# Interface changes in a nanobody against a Hyphomicrobiales surface antigen domain

The target was a surface antigen domain-containing protein from Hyphomicrobiales.

Target sequence: MGGVSIEKAVPDSSTITGSVKQPQPVETDTGKLSDQSAIKNVVSALNFTQWGKKPVPWANPDTGSQGTITTIAENNRNNQLCREFETSREAFDGVSIYRGETCMERGGQWTVTSFAPI

Starting nanobody, numbered sequentially: EVQLVESGGGLVQAGGSLRLFCAASGFTVSSYNMAWLRQAPGKRREWVAYIHSRGYIFYADSVRDRFTISRDNAKNTVSLQMNSLKPEDTAIYFCAASDSNTLRFGRPDDSFDHWGQGTQVTVSS

All structures and binding effects described here were predicted by computation, and none was measured.

## CDR2 near target E86

The first mutant was R54G/Y56F. Binder R54 had formed a salt bridge with target E86 and touched I118, while binder Y56 had hydrogen-bonded to target T70 and E86 and lain against S88 and I97. The mutant ranked far worse than the starting sequence, and no reliable complex was predicted. Removing both polar partners of target E86 was a plausible cause, although the two changes could not be separated.

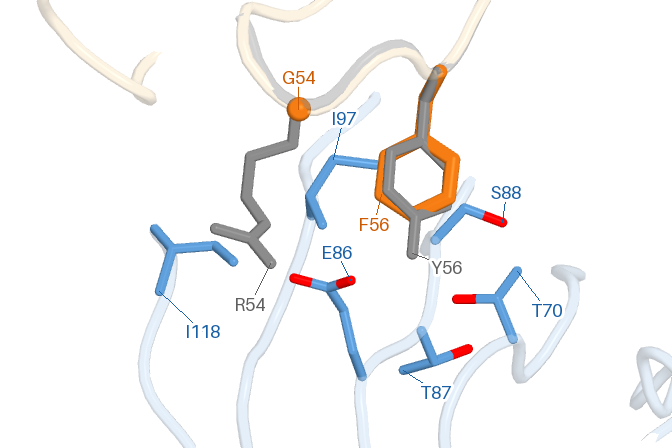
R54G/Y56F laid onto the parent pose near target T70, E86, S88, I97 and I118, with old side chains gray, new ones orange and target residues blue. The close-ups each come from a single predicted structure, whose polar contacts are dashed; the text counts only contacts that most of the models share.

## CDR3 along target residues 92–96

In L103I/R104K, the original leucine had packed against target V95 and shared a backbone hydrogen bond with it, whereas the arginine had only grazed target D93 and G94. Predicted affinity decreased. Both new residues kept these contacts, but the binder shifted and its Y56 lost contact with target S88. Isoleucine branches closer to the backbone than leucine and may have fitted less well, though the local contacts did not explain the result.

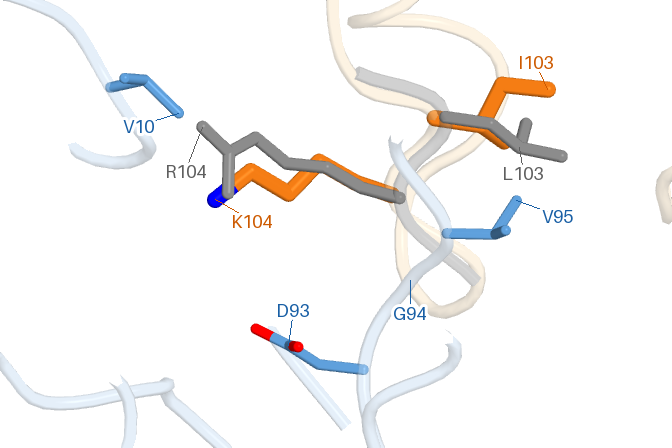
L103I/R104K near target D93, G94 and V95, with the parent laid onto the new pose.

L103R/F105M replaced the same leucine together with F105, which had covered target F92 through V95 and made a backbone hydrogen bond to D93. The pair was predicted to be strongly deleterious. The binder could not be placed with confidence, perhaps because a charge had been set beside nonpolar target V95 while a broad aromatic contact was removed.

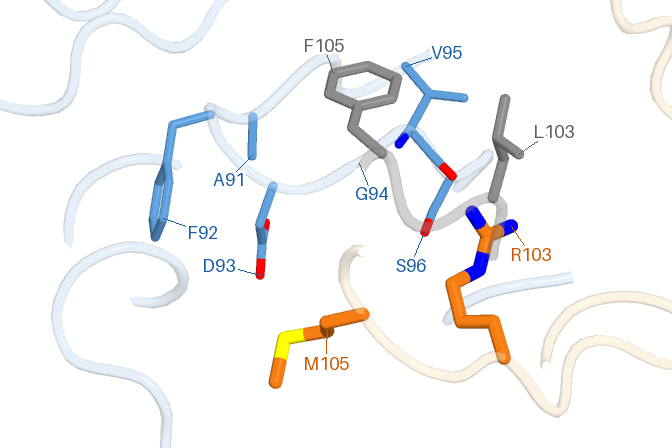
L103R/F105M laid onto the parent pose beside target A91 through S96.

D99R/F105Y changed an aspartate with no stable target contact and added a hydroxyl to the ring covering target F92 through V95. This mutant ranked better and became the parent sequence. In a shifted pose, Y105 kept the backbone bond and the packing on target F92, D93 and G94, although it and binder Y50 lost contact with target V95. Binder R99 made no lasting contact, so the contacts left the gain unexplained. Added positive charge may have suited a site bearing target E86, E90 and D93.

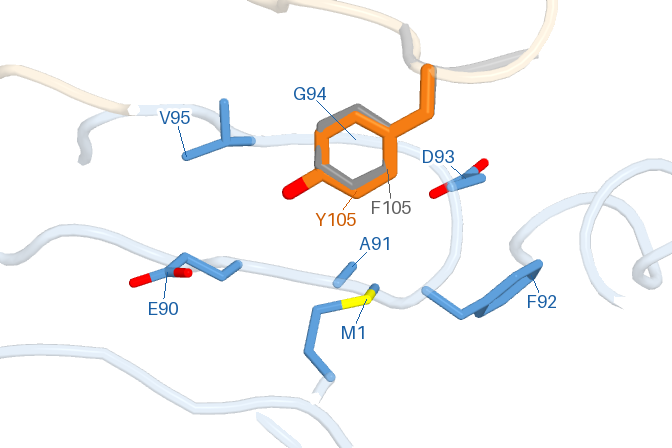
F105Y beside target E90 through V95, with the previous parent laid onto the new pose.

## CDR2 and CDR3 across the target strands

Y56L/Y105T replaced two tyrosines, the first bonded to target T70 and E86 and the second resting on target F92, D93 and G94. The changes were expected to hurt binding. L56 touched target T70 and I97 without hydrogen bonds, and T105 kept only the backbone bond to target D93. The pose also moved, breaking the hydrogen bond from binder T102 to target S96. Lost polar bonds and reduced ring packing could both have contributed.

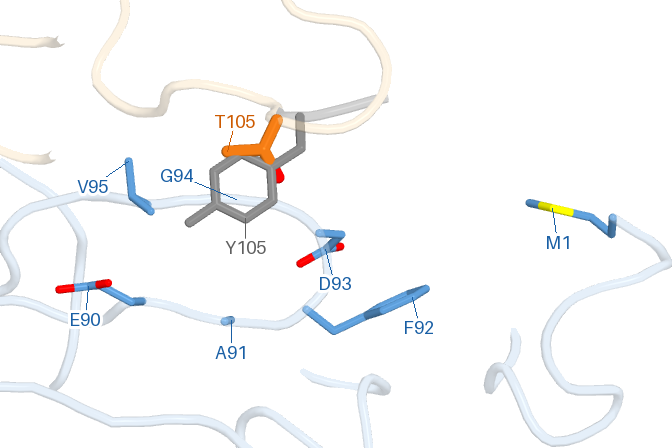
Y105T beside target E90 through V95.

R54Y/L103R altered the arginine paired with target E86 and the leucine on target V95. Predicted affinity decreased sharply, and no dependable pose emerged. Both mutants containing L103R had now fared this way, consistent with a need for nonpolar packing there, but removing the salt bridge was an equally plausible cause.

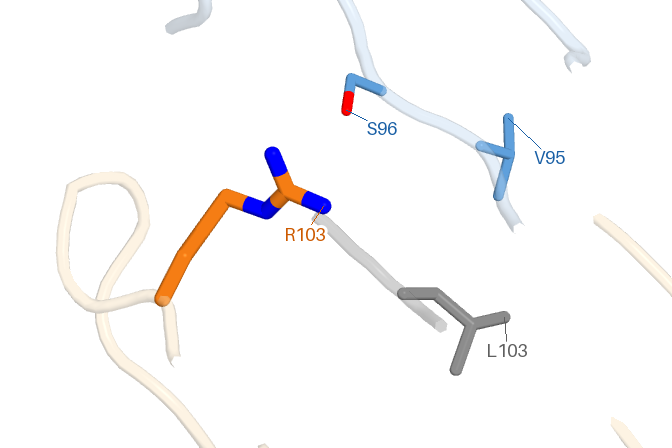
L103R laid onto the parent pose next to target V95 and S96.

R54K/F58H shortened the basic partner of target E86 and replaced a phenyl ring lying across target S88, E90, V95 and I97. It ranked far worse than the parent sequence, with no well-defined complex. Lysine may not have reproduced the reach and bonding geometry of arginine, or histidine may have been too polar for target V95 and I97.

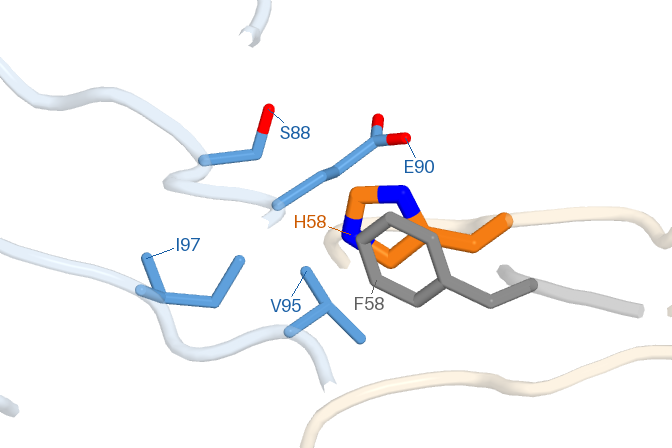
F58H among target S88, E90, V95 and I97.

## The CDR3 periphery

In G106N/D110E, the glycine had only brushed target D93, and the aspartate had made no persistent contact. The pair was predicted to be beneficial and was carried into the parent sequence. Neither new residue engaged the target steadily. An effect on loop conformation was possible, but the contacts offered no explanation.

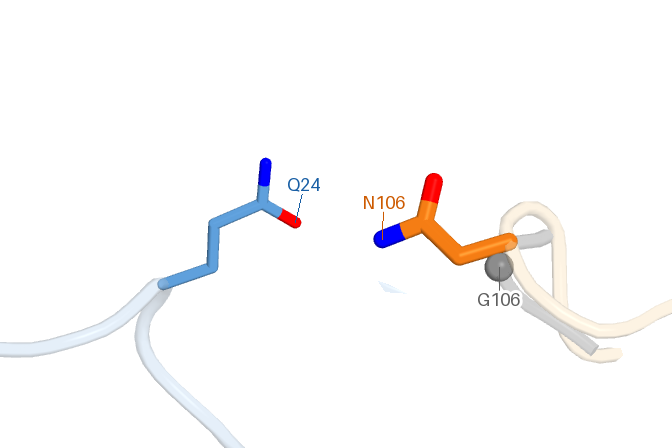
G106N with target Q24.

## Contacts with the target C-terminus and residues 92–97

N101E/Y105K changed an asparagine that had touched target P117 and I118 and bonded through its backbone to S96, along with the tyrosine on target F92 through G94. The mutant ranked worse. E101 retained only the contact with target P117, K105 kept only its backbone bond, and binder L103 no longer packed against target V95. The flexible, charged side chains probably covered these surfaces less well.

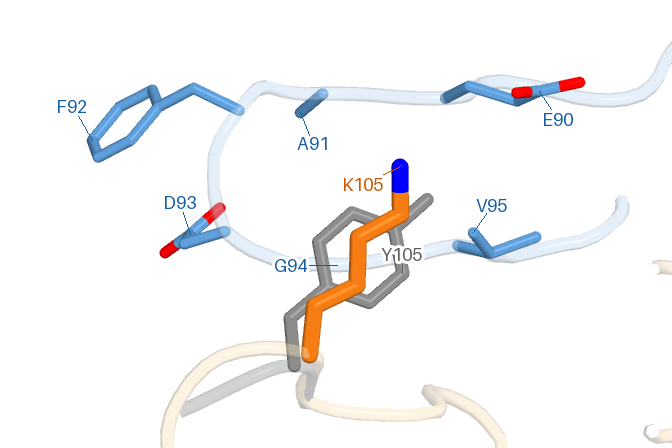
Y105K beside target E90 through V95.

H52F/L103V replaced the leucine on target V95 and a CDR2 histidine that had touched target I97 and I118 and hydrogen-bonded to the I118 backbone. Predicted affinity decreased. F52 contacted target V95 and I97 but could not form that bond, and V103 kept its backbone bond without the packing. In the shifted pose, binder N101 traded its contacts with target S96 and P117 for bonds to I97 and I118, apparently without making up the losses.

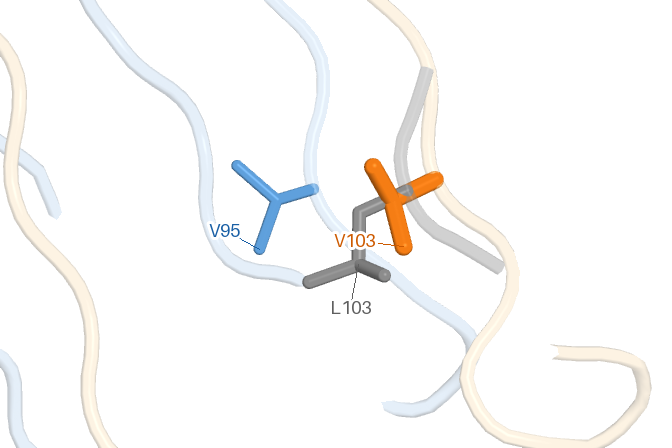
L103V next to target V95, with the parent laid onto the new pose.

H52I/Y105V put branched aliphatic residues in place of the histidine bonded to target I118 and the tyrosine on target F92 through G94. It was predicted to be strongly deleterious. I52 touched only target I97, while V105 held target D93 and G94 but lost F92. The binder shifted, and its Y56 stopped packing against target T70 and E86. The two original rings may therefore have helped to seat the wider interface.

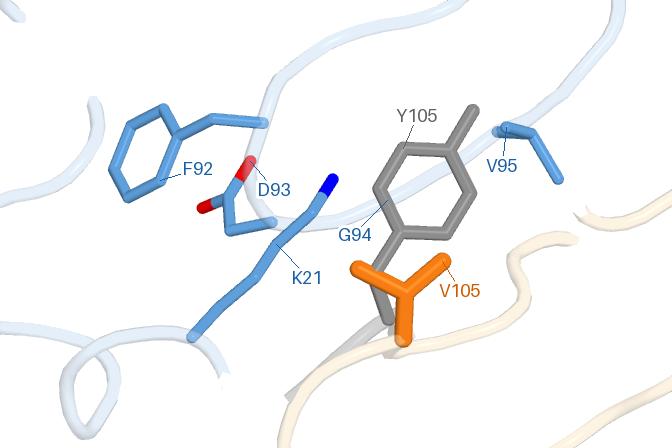
Y105V near target K21 and F92 through V95, with the parent laid onto the new pose.

N101I/Y105E exchanged the asparagine beside target P117 and I118 and the tyrosine over target D93. These changes were expected to hurt binding severely, and modelling gave no trustworthy pose. Glutamate may have been repelled by target D93 while also giving up aromatic packing, but the share due to N101I was unknown.

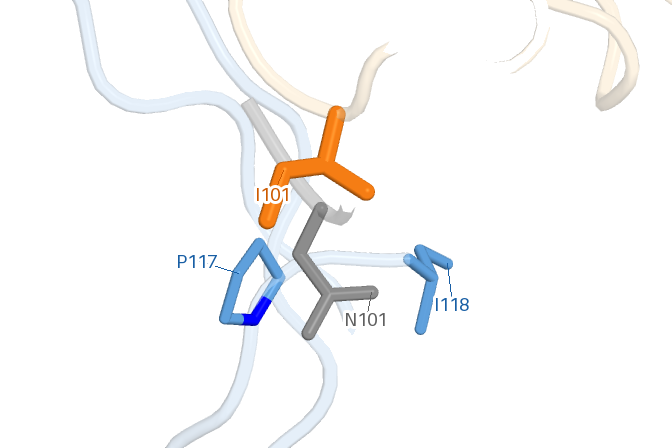
N101I beside target P117 and I118.

## The CDR3 flanks

S100K/D113T changed two residues that had lacked stable target contacts. Predicted affinity increased, and both changes joined the parent sequence. Neither new residue made a steady contact to explain the gain. Like D99R/F105Y, the pair made the binder more positive, which may have favored longer-range attraction to the acidic residues of the site.

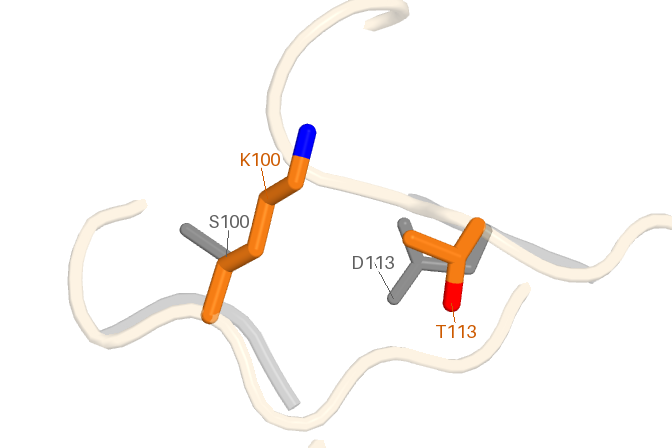
S100K/D113T, with no target residue close enough to be drawn.

## Contacts around target E86, E90 and residues 92–97

F58D/T102S replaced the ring spanning target S88, E90, V95 and I97 and the threonine hydrogen-bonded to target S96. The mutant ranked far worse. D58 lost the packing and sat near the like charge of target E90, while S102 touched target S96 without bonding to it. Binder Y56 also exchanged its hydrogen bonds to target T70 and E86 for one to E90. Repulsion and lost nonpolar contact were likely factors, although T102S may have contributed.

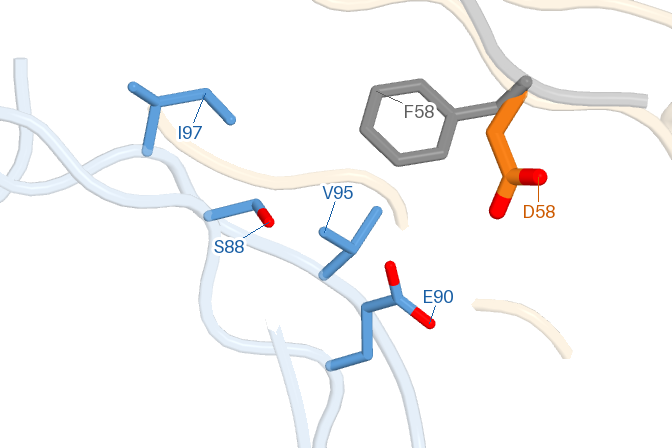
F58D among target S88, E90, V95 and I97.

Y56H/R104K changed the tyrosine bonded to target T70 and E86 and the arginine in glancing contact with target D93 and G94. It was predicted to be about neutral, and the parent sequence was retained. H56 still hydrogen-bonded to target E86 and packed against T70 and I97, and K104 remained peripheral. A smaller polar ring thus seemed able to do much of the tyrosine's work. The tolerance of R104K here also hinted that L103I had caused the decrease seen with L103I/R104K, though the parents differed.

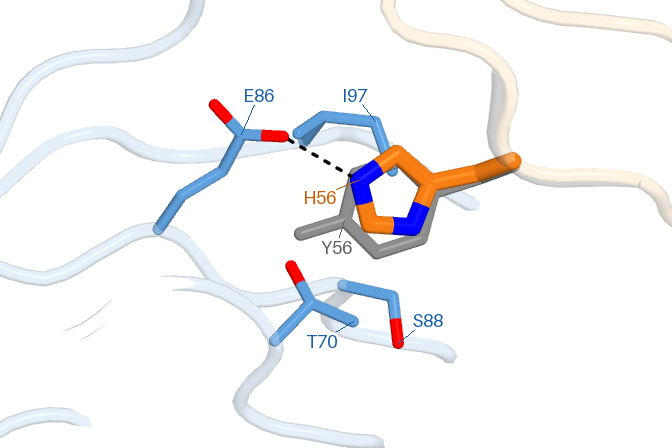
Y56H near target T70, E86, S88 and I97, with the parent laid onto the new pose.

N101S/Y105P replaced the asparagine contacting target S96 and P117 and the tyrosine that, in this parent, covered target F92 through V95 and bonded to the D93 backbone. Predicted affinity decreased greatly. The pose shifted, S101 kept only its backbone bond to target S96, and P105 scarcely reached target G94. Binder L103 also lost its packing on target V95. Proline lacks both an aromatic ring and a backbone NH, which probably made it a poor partner for this target loop.

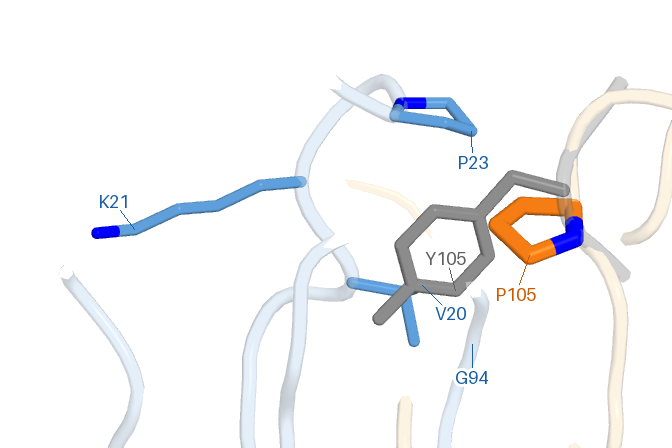
Y105P near target V20, K21, P23 and G94, with the parent laid onto the new pose.

## The interface as a whole

The best design combined D99R/F105Y, G106N/D110E and S100K/D113T. It ranked far better than the starting sequence, and its interface was predicted with confidence.

Final sequence: EVQLVESGGGLVQAGGSLRLFCAASGFTVSSYNMAWLRQAPGKRREWVAYIHSRGYIFYADSVRDRFTISRDNAKNTVSLQMNSLKPEDTAIYFCAASRKNTLRYNRPDESFTHWGQGTQVTVSS

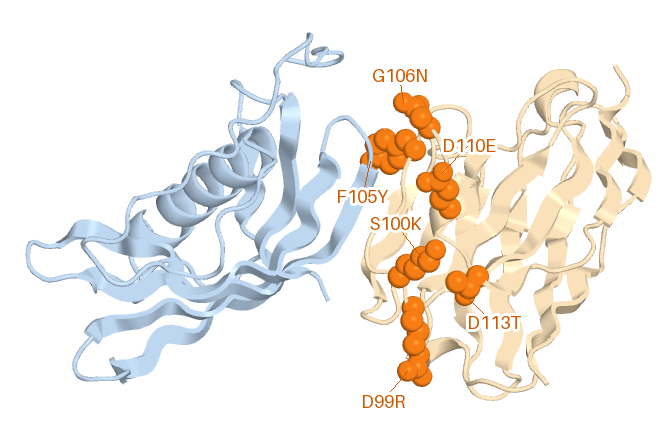
The final complex, with the target pale blue, the binder pale orange and side chains that differ from the start shown as orange spheres.

In CDR2, the predictions favored a hydrogen-bonding histidine at 52 for the backbone of target I118, and arginine at 54 for target E86. They also favored a polar ring at 56, tyrosine or histidine, able to bond to target E86, and a nonpolar aromatic ring at 58 over target V95 and I97.

In CDR3, they favored the small polar residues N101 and T102 beside target S96, leucine at 103 on target V95, and an aromatic ring at 105 across target F92 through V95. Backbone hydrogen bonds from binder 103 and 105 to target V95 and D93 held this segment in place. Apart from F105Y, the retained changes lay outside the steady contacts, and together they added positive charge.

The predictions disfavored mutants with acidic residues facing target E90 or D93, arginine or β-branched residues at 103, or nonaromatic residues at 105. Because every mutant carried two changes, these preferences for individual positions remained inferences.